The target is a bacterial integrase, or possibly one domain of it: MSFDPIAATESAKKVRALRKGKNYKKRTSKLEPFRAEIAKMYTSGASLELIALHLETKHKQYAARSTILRYLHSIGVTRHG

The starting binder is a nanobody (VHH): QVQLQESGGGLVQAGGSLRVSCAASGRTSRIYTMAWFRQAPGKEREFLAAMDAVGEATYGDSVRGRFTISRDYAKNSVDLQLDGLRPEDTAVYYCAAALGYLERFGPERFDYWGQGTQVTVSS

Here is the predicted structure of the unmutated complex.
Amino acid sequence: MSFDPIAATESAKKVRALRKGKNYKKRTSKLEPFRAEIAKMYTSGASLELIALHLETKHKQYAARSTILRYLHSIGVTRHG
Amino acid sequence: QVQLQESGGGLVQAGGSLRVSCAASGRTSRIYTMAWFRQAPGKEREFLAAMDAVGEATYGDSVRGRFTISRDYAKNSVDLQLDGLRPEDTAVYYCAAALGYLERFGPERFDYWGQGTQVTVSS
């Protein structure tokens, strides 16, 4: 298993050259309640479309594939292939 | 449209093992549940196992502990490992797929079916 530990750093990407003050705005995503589930599905090879279908069907949560992908990247989850 | 093709059936002696496989093709990105059923001559189609989009497996009571389902989401395939085979396991084994979430696994709940693969267990 490709191991990329999920830390509580959902905003690990920095806003380049725009950081002001000491506090990052904590990223609050509508997908956060489903973090572990989405990450597991993605790393197991599920398509973004299947993840979107699952969220809508089981959780009544609507998210576009691009939104799901951006969320996964924001929490440090990636997939090779 | 989704097409399902089973393989891996054959003749095996009692107590033996066999792995049947199912490959899905076509518009597969929305297949929520994949499942295995079997049908012996003169009997109704029997639910064996299913695996949903999140990796949750459900097994029919008659095969619990002997059969193991696995699913490859990237290849859109589902396998059933058949261990401890008995003559009463002789049947045509069918792959099925559903586009929606299922709480119950009657055959009528599945949208797509394969042609089946014969498994024959000799005593």

Residues are numbered sequentially along each chain, not by an antibody scheme. The site is mostly helical. The target's M41, L50 and L53 offer hydrophobic surface alongside its polar H54 and T57, while its E37, K40, E49 and K58 supply charges. The nanobody's CDR1 loop meets target E49, L53 and H54, its CDR2 covers K40, M41, L50 and H54, and its CDR3 reaches T57 and K58. Framework residue Y73 also rests on the site. All structures and binding effects here are computed rather than measured, and they may be mistaken.

The first variant is Y32L+A53N. In the parent, meaning the best design so far, CDR1 residue Y32 lies against target L53 and H54 and hydrogen-bonds to the latter, while CDR2 residue A53 rests on target L50. What follows for binding is a large predicted impairment. The variant cannot be placed reliably on the target. Leucine cannot make the tyrosine's hydrogen bond, and asparagine brings a polar group to a hydrophobic spot, so either change could be responsible.

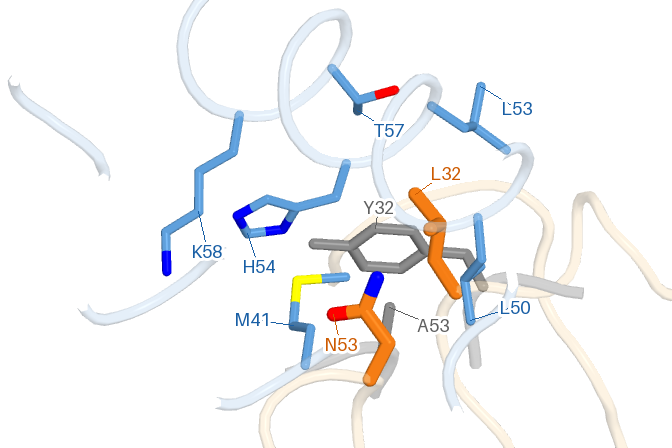
Y32L+A53N near target L50, L53 and H54, with old side chains in gray, new ones in orange and target residues in blue. Each close-up shows one of several predicted models, with close polar atoms joined by dashes; only those that persist from model to model count as bonds in the text.

A53L alone enlarges the binder's side chain facing target L50. This variant's engagement with the target is expected to fade sharply, and no dependable binding geometry emerges. Leucine suits a hydrophobic neighbor chemically, so the likely difficulty is a lack of room.

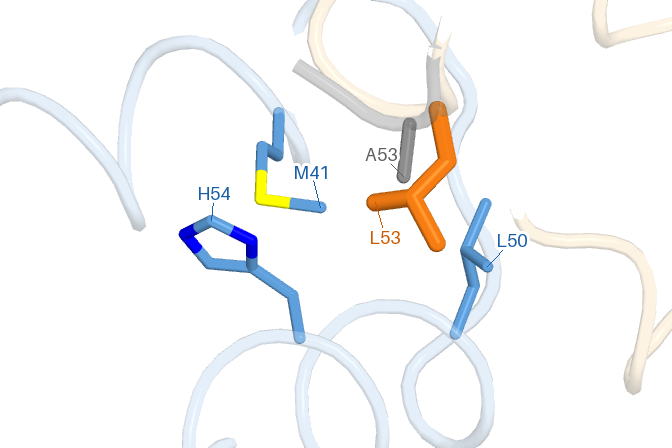
A53L, laid onto the parent's pose, near target M41, L50 and H54.

R30Y replaces a CDR1 arginine that forms a salt bridge with target E49 and leans on target L53. If this change is made, the binder is predicted to bind worse. Its new contacts are uncertain, but tyrosine has no positive charge to pair with the glutamate, which plausibly explains the loss.

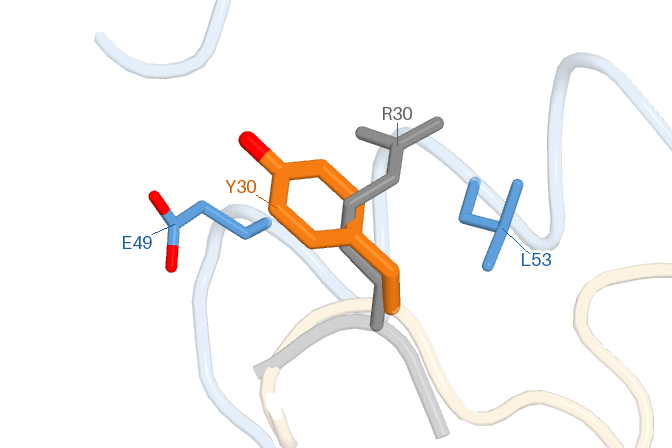
R30Y beside target E49 and L53.

R30G+D52N removes the same arginine from target E49 and L53 and neutralizes a CDR2 aspartate that has no lasting target contact. The predicted consequence is a severe impairment of binding, with no well-defined complex. Losing the salt bridge may contribute, although the aspartate could also help shape its own loop.

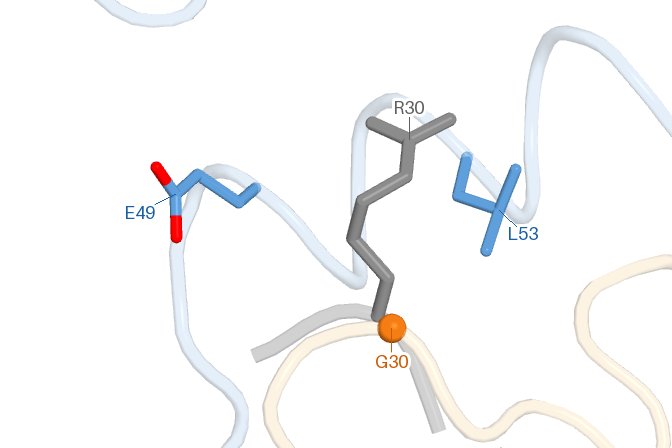
The R30G change beside target E49 and L53.

L99D puts a negative charge in CDR3, where the leucine only grazes target L53. The variant's modelled engagement remains about steady. Aspartate grazes the same residue, and the backbone hydrogen bond from binder V54 to target K40 disappears. Position 99 seems peripheral enough to accept very different chemistry, but with no gain the change is not kept.

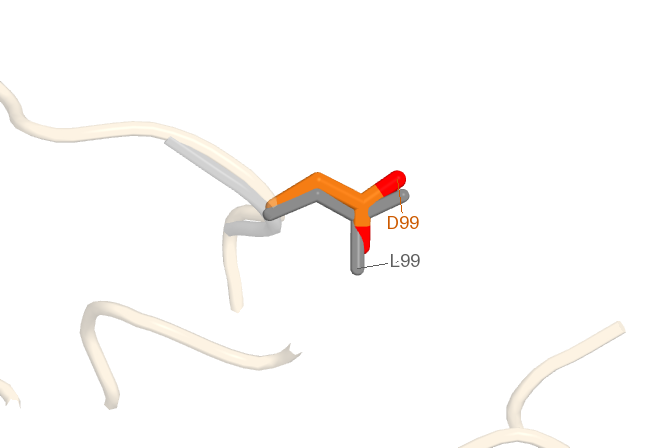
L99D, with no target residue close enough to be drawn.

S29G+I31A trims two CDR1 side chains. S29 hydrogen-bonds to target E49, and I31 brushes target L50. With both changes, the binder is expected to bind far worse, and its position on the target is unresolved. Glycine gives up the bonding hydroxyl and may loosen the loop, while alanine may support the loop less well than isoleucine.

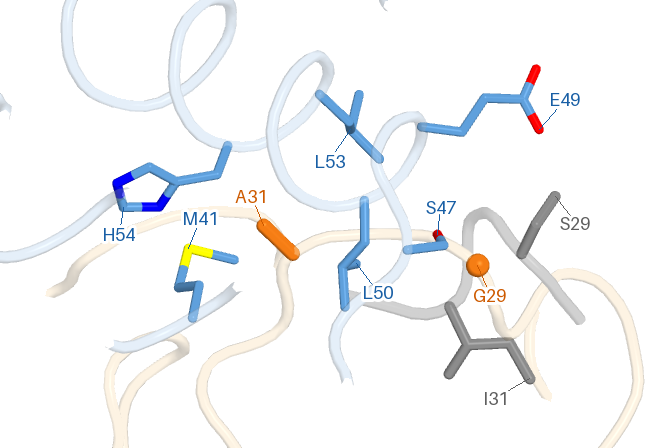
S29G+I31A near target residues including E49, L50 and L53.

Y32H places a smaller ring where the binder's tyrosine contacts target L53 and hydrogen-bonds to target H54. What follows is a predicted enhancement of binding. The histidine gives up the L53 contact but still lies against H54 and bonds to it, and binder Y101 gains a backbone hydrogen bond to target T57. A compact polar ring may let CDR3 settle more closely. This variant becomes the parent.

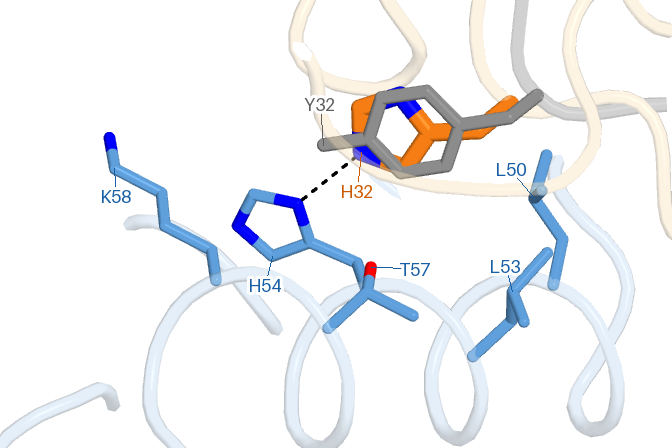
Y32H among target L50, L53, H54, T57 and K58.

Y101R changes the CDR3 tyrosine that makes this backbone bond and lies across target T57 and K58. Engagement is predicted to fall steeply, and the variant has no trustworthy placement. The aromatic ring probably supplies a broad contact surface that flexible arginine cannot match, and the new charge may repel target K58.

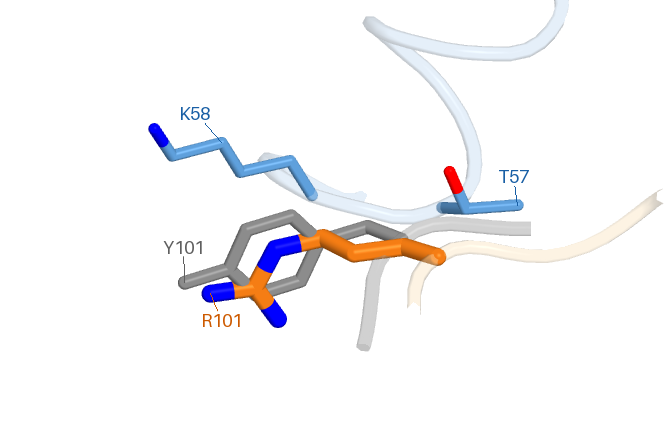
Y101R beside target T57 and K58.

Y101D puts the opposite charge in place of the same ring on target T57 and K58. If it is made, the binder is predicted to bind far worse, again without a clear pose. Aspartate could in principle pair with the lysine, so loss of the ring explains the two results better than charge repulsion alone.

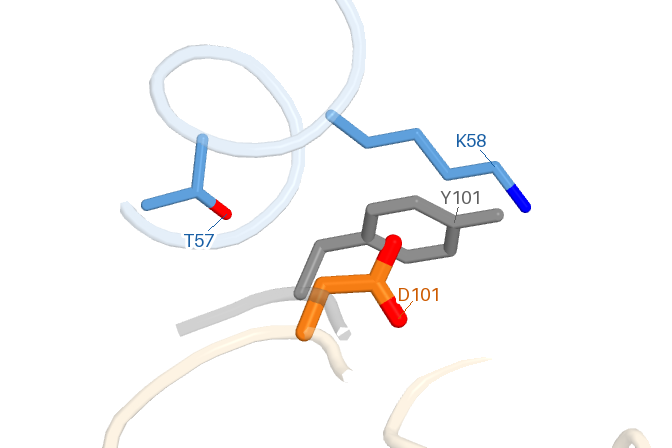
Y101D beside target T57 and K58.

A53T swaps the binder's methyl group on target L50 for a branched side chain bearing a hydroxyl. The computed effect on binding is a large impairment, even though threonine touches target M41 and H54 as well as L50. Taken with A53L, this suggests a tight space where extra contacts mean crowding.

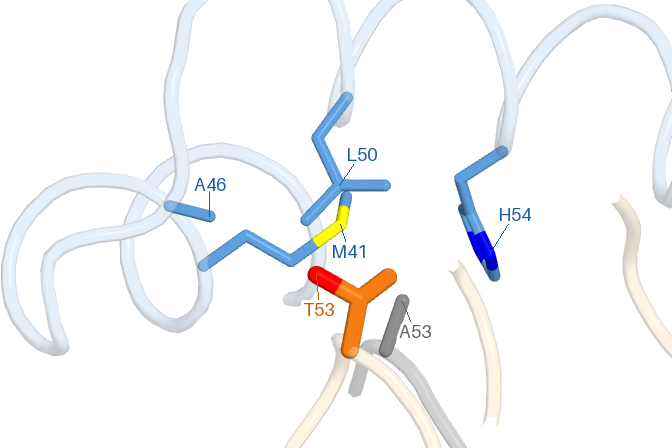
A53T among target M41, A46, L50 and H54.

H32F replaces the binder histidine that touches and hydrogen-bonds to target H54. The variant's predicted engagement fades markedly, leaving no reliable contacts to inspect. Phenylalanine is aromatic but lacks the polar groups of tyrosine and histidine, which points to the hydrogen bond as an important feature here.

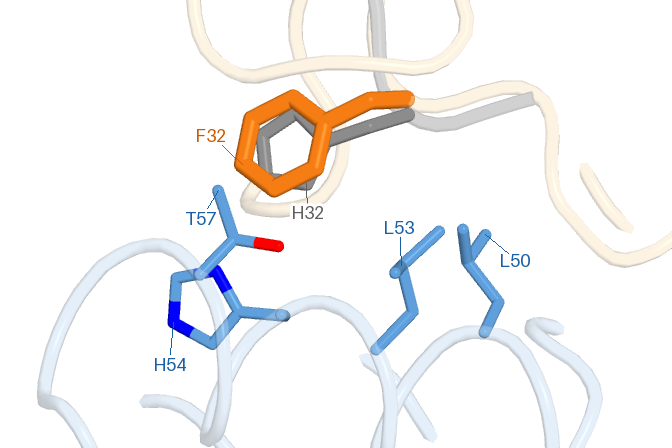
H32F among target L50, L53, H54 and T57.

A98I+G100R enlarges two CDR3 residues. A98 has no persistent target contact, and G100 only skims target T57. With this pair, the binder is expected to bind better. R100 now rests against T57, I98 still makes no regular contact, and binder V54 loses its backbone hydrogen bond to target K40. The arginine's added contact may help, or isoleucine may brace the loop. Both changes pass into the new parent.

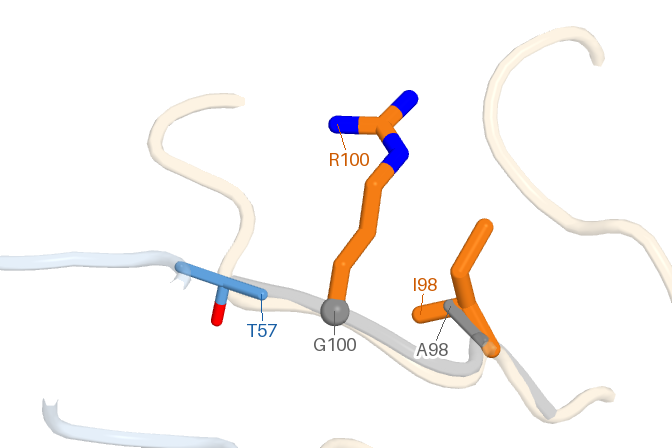
A98I+G100R near target T57.

R30G, now on its own, strips away the binder side chain that pairs with target E49 and lies on L53. The predicted result is impaired binding. Glycine scarcely reaches L53, and although binder V54 picks up a contact with target E37, this apparently does not repay the lost salt bridge and packing.

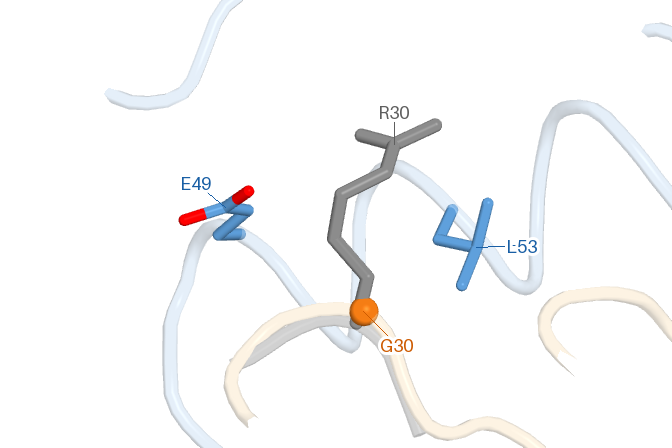
R30G beside target E49 and L53.

H32Q+Y101P replaces both the binder histidine bonded to target H54 and the tyrosine on target T57 and K58. Engagement is expected to weaken greatly, and no convincing complex is found. Glutamine can hydrogen-bond but has no ring, while proline removes the aromatic surface and constrains the backbone. Their shares of the loss cannot be separated.

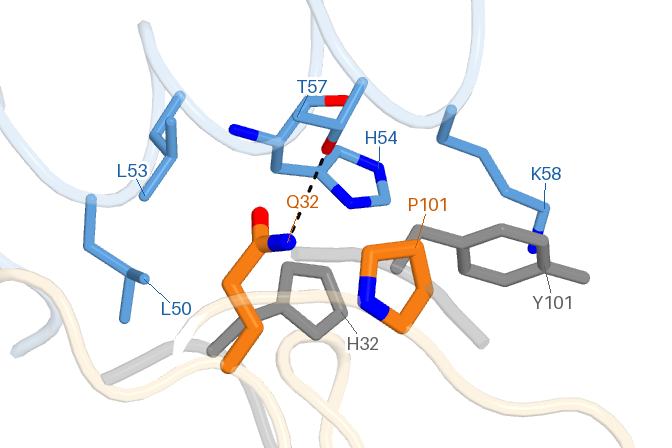
H32Q+Y101P near target residues including H54, T57 and K58.

R100L exchanges the CDR3 arginine resting on target T57 for a hydrophobic residue. If this change is made, predicted binding is far worse. Leucine still rests on T57, so the contacts do not explain the result. Arginine's charge or length may matter.

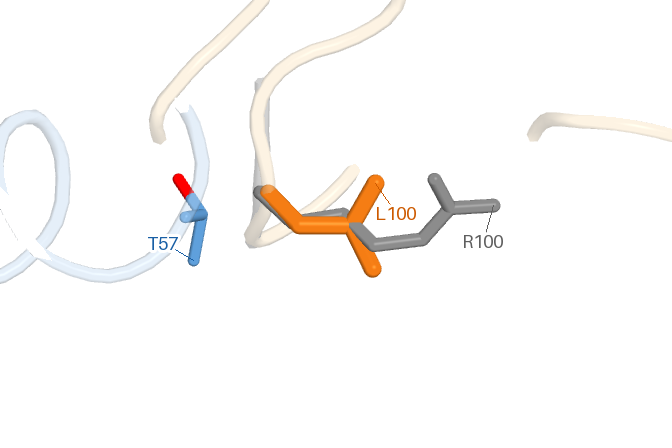
R100L beside target T57.

R30G+H32Y removes the binder arginine paired with target E49 and returns the histidine on target H54 to tyrosine. What follows is a large computed loss of binding, with the pose left uncertain. Glycine at 30 and tyrosine at 32 have each fared worse than the parent's residue in single comparisons, so their costs probably combine.

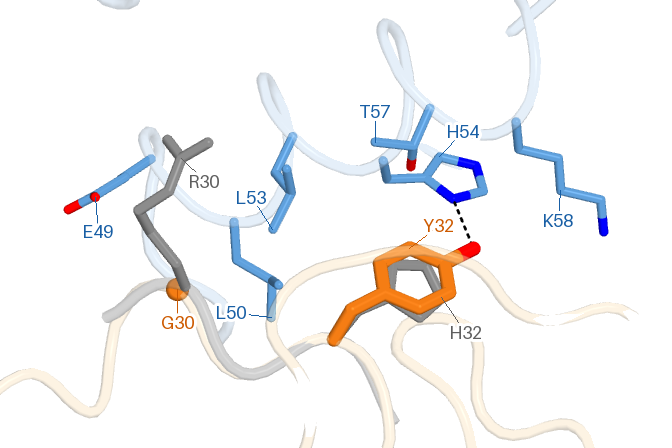
R30G+H32Y near target residues including E49, L53 and H54.

G55A adds a methyl group to a CDR2 glycine that lightly touches target K40. The variant's engagement is predicted to intensify. Alanine brushes target K40 and S44, and binder Y73 regains a contact with target L50 that it had in the starting design. Since alanine's own contacts are slight, it may act by steadying the loop. The change is carried forward.

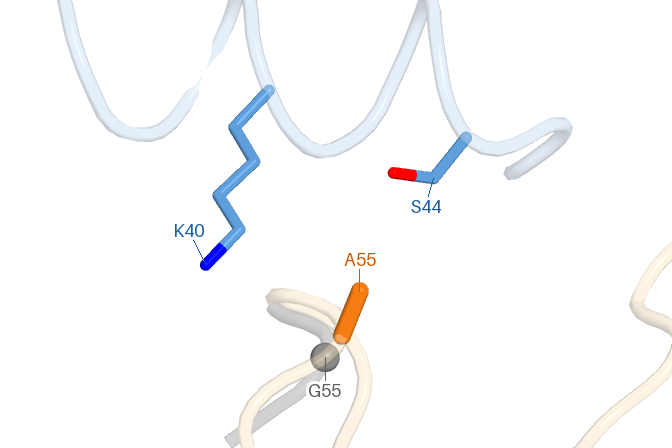
G55A beside target K40 and S44.

Y101R is tried on this updated parent, whose tyrosine still covers target T57 and K58 and makes a backbone bond to T57. With arginine there, the binder is expected to bind far worse, and it finds no settled position. The intervening changes do not appear to lessen the need for the ring.

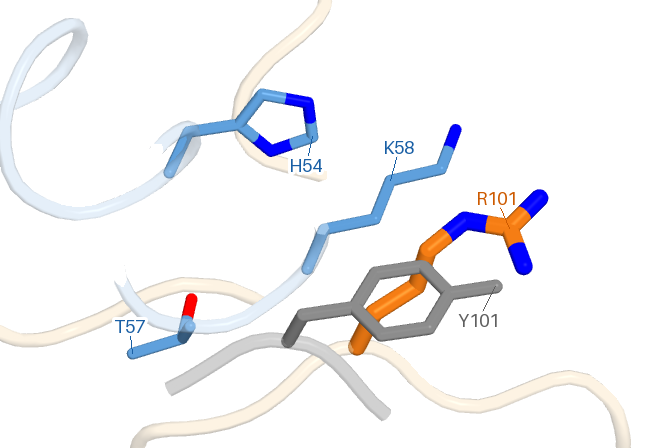
Y101R near target H54, T57 and K58.

The best design overall carries Y32H+G55A+A98I+G100R and is predicted to bind far better than the start, with a confidently modelled interface: QVQLQESGGGLVQAGGSLRVSCAASGRTSRIHTMAWFRQAPGKEREFLAAMDAVAEATYGDSVRGRFTISRDYAKNSVDLQLDGLRPEDTAVYYCAAILRYLERFGPERFDYWGQGTQVTVSS

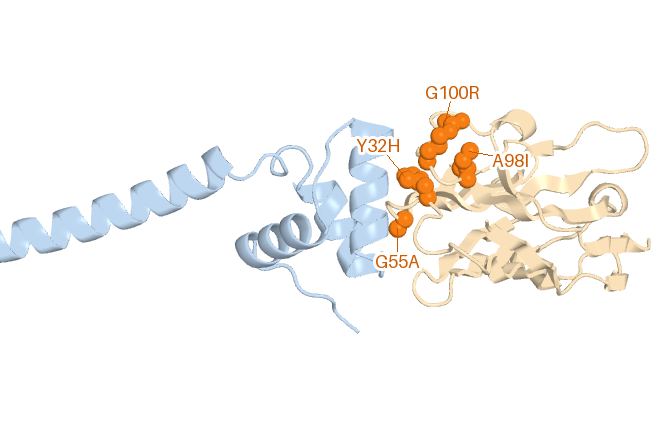
The whole final complex, with the target in pale blue, the binder in pale orange and the side chains of Y32H+G55A+A98I+G100R as orange spheres.

For this target, the predictions favor a CDR1 that answers polar groups directly. Binder S29 and R30 give target E49 a hydroxyl and a positive charge, and the arginine also covers target L53. Binder position 32 needs a ring able to hydrogen-bond to target H54, with histidine preferred over tyrosine. In CDR2, a small alanine at 53 suits target L50, V54 lies against target E37, M41 and H54, and alanine is favored over glycine at 55. Binder E56 forms a salt bridge with target K40, and framework Y73 covers target S44, G45, A46 and L50, although these two binder residues, like V54, are untested by substitution.

In CDR3, the predictions favor tyrosine at 101 across target T57 and K58, and arginine at 100, which is only tested alongside isoleucine at 98. Position 99 appears tolerant. The changes to avoid in the binder are adding bulk at 53, removing the partners of target E49, placing a nonpolar side chain at 32 or leucine at 100, and trading the ring at 101 for a charge of either sign.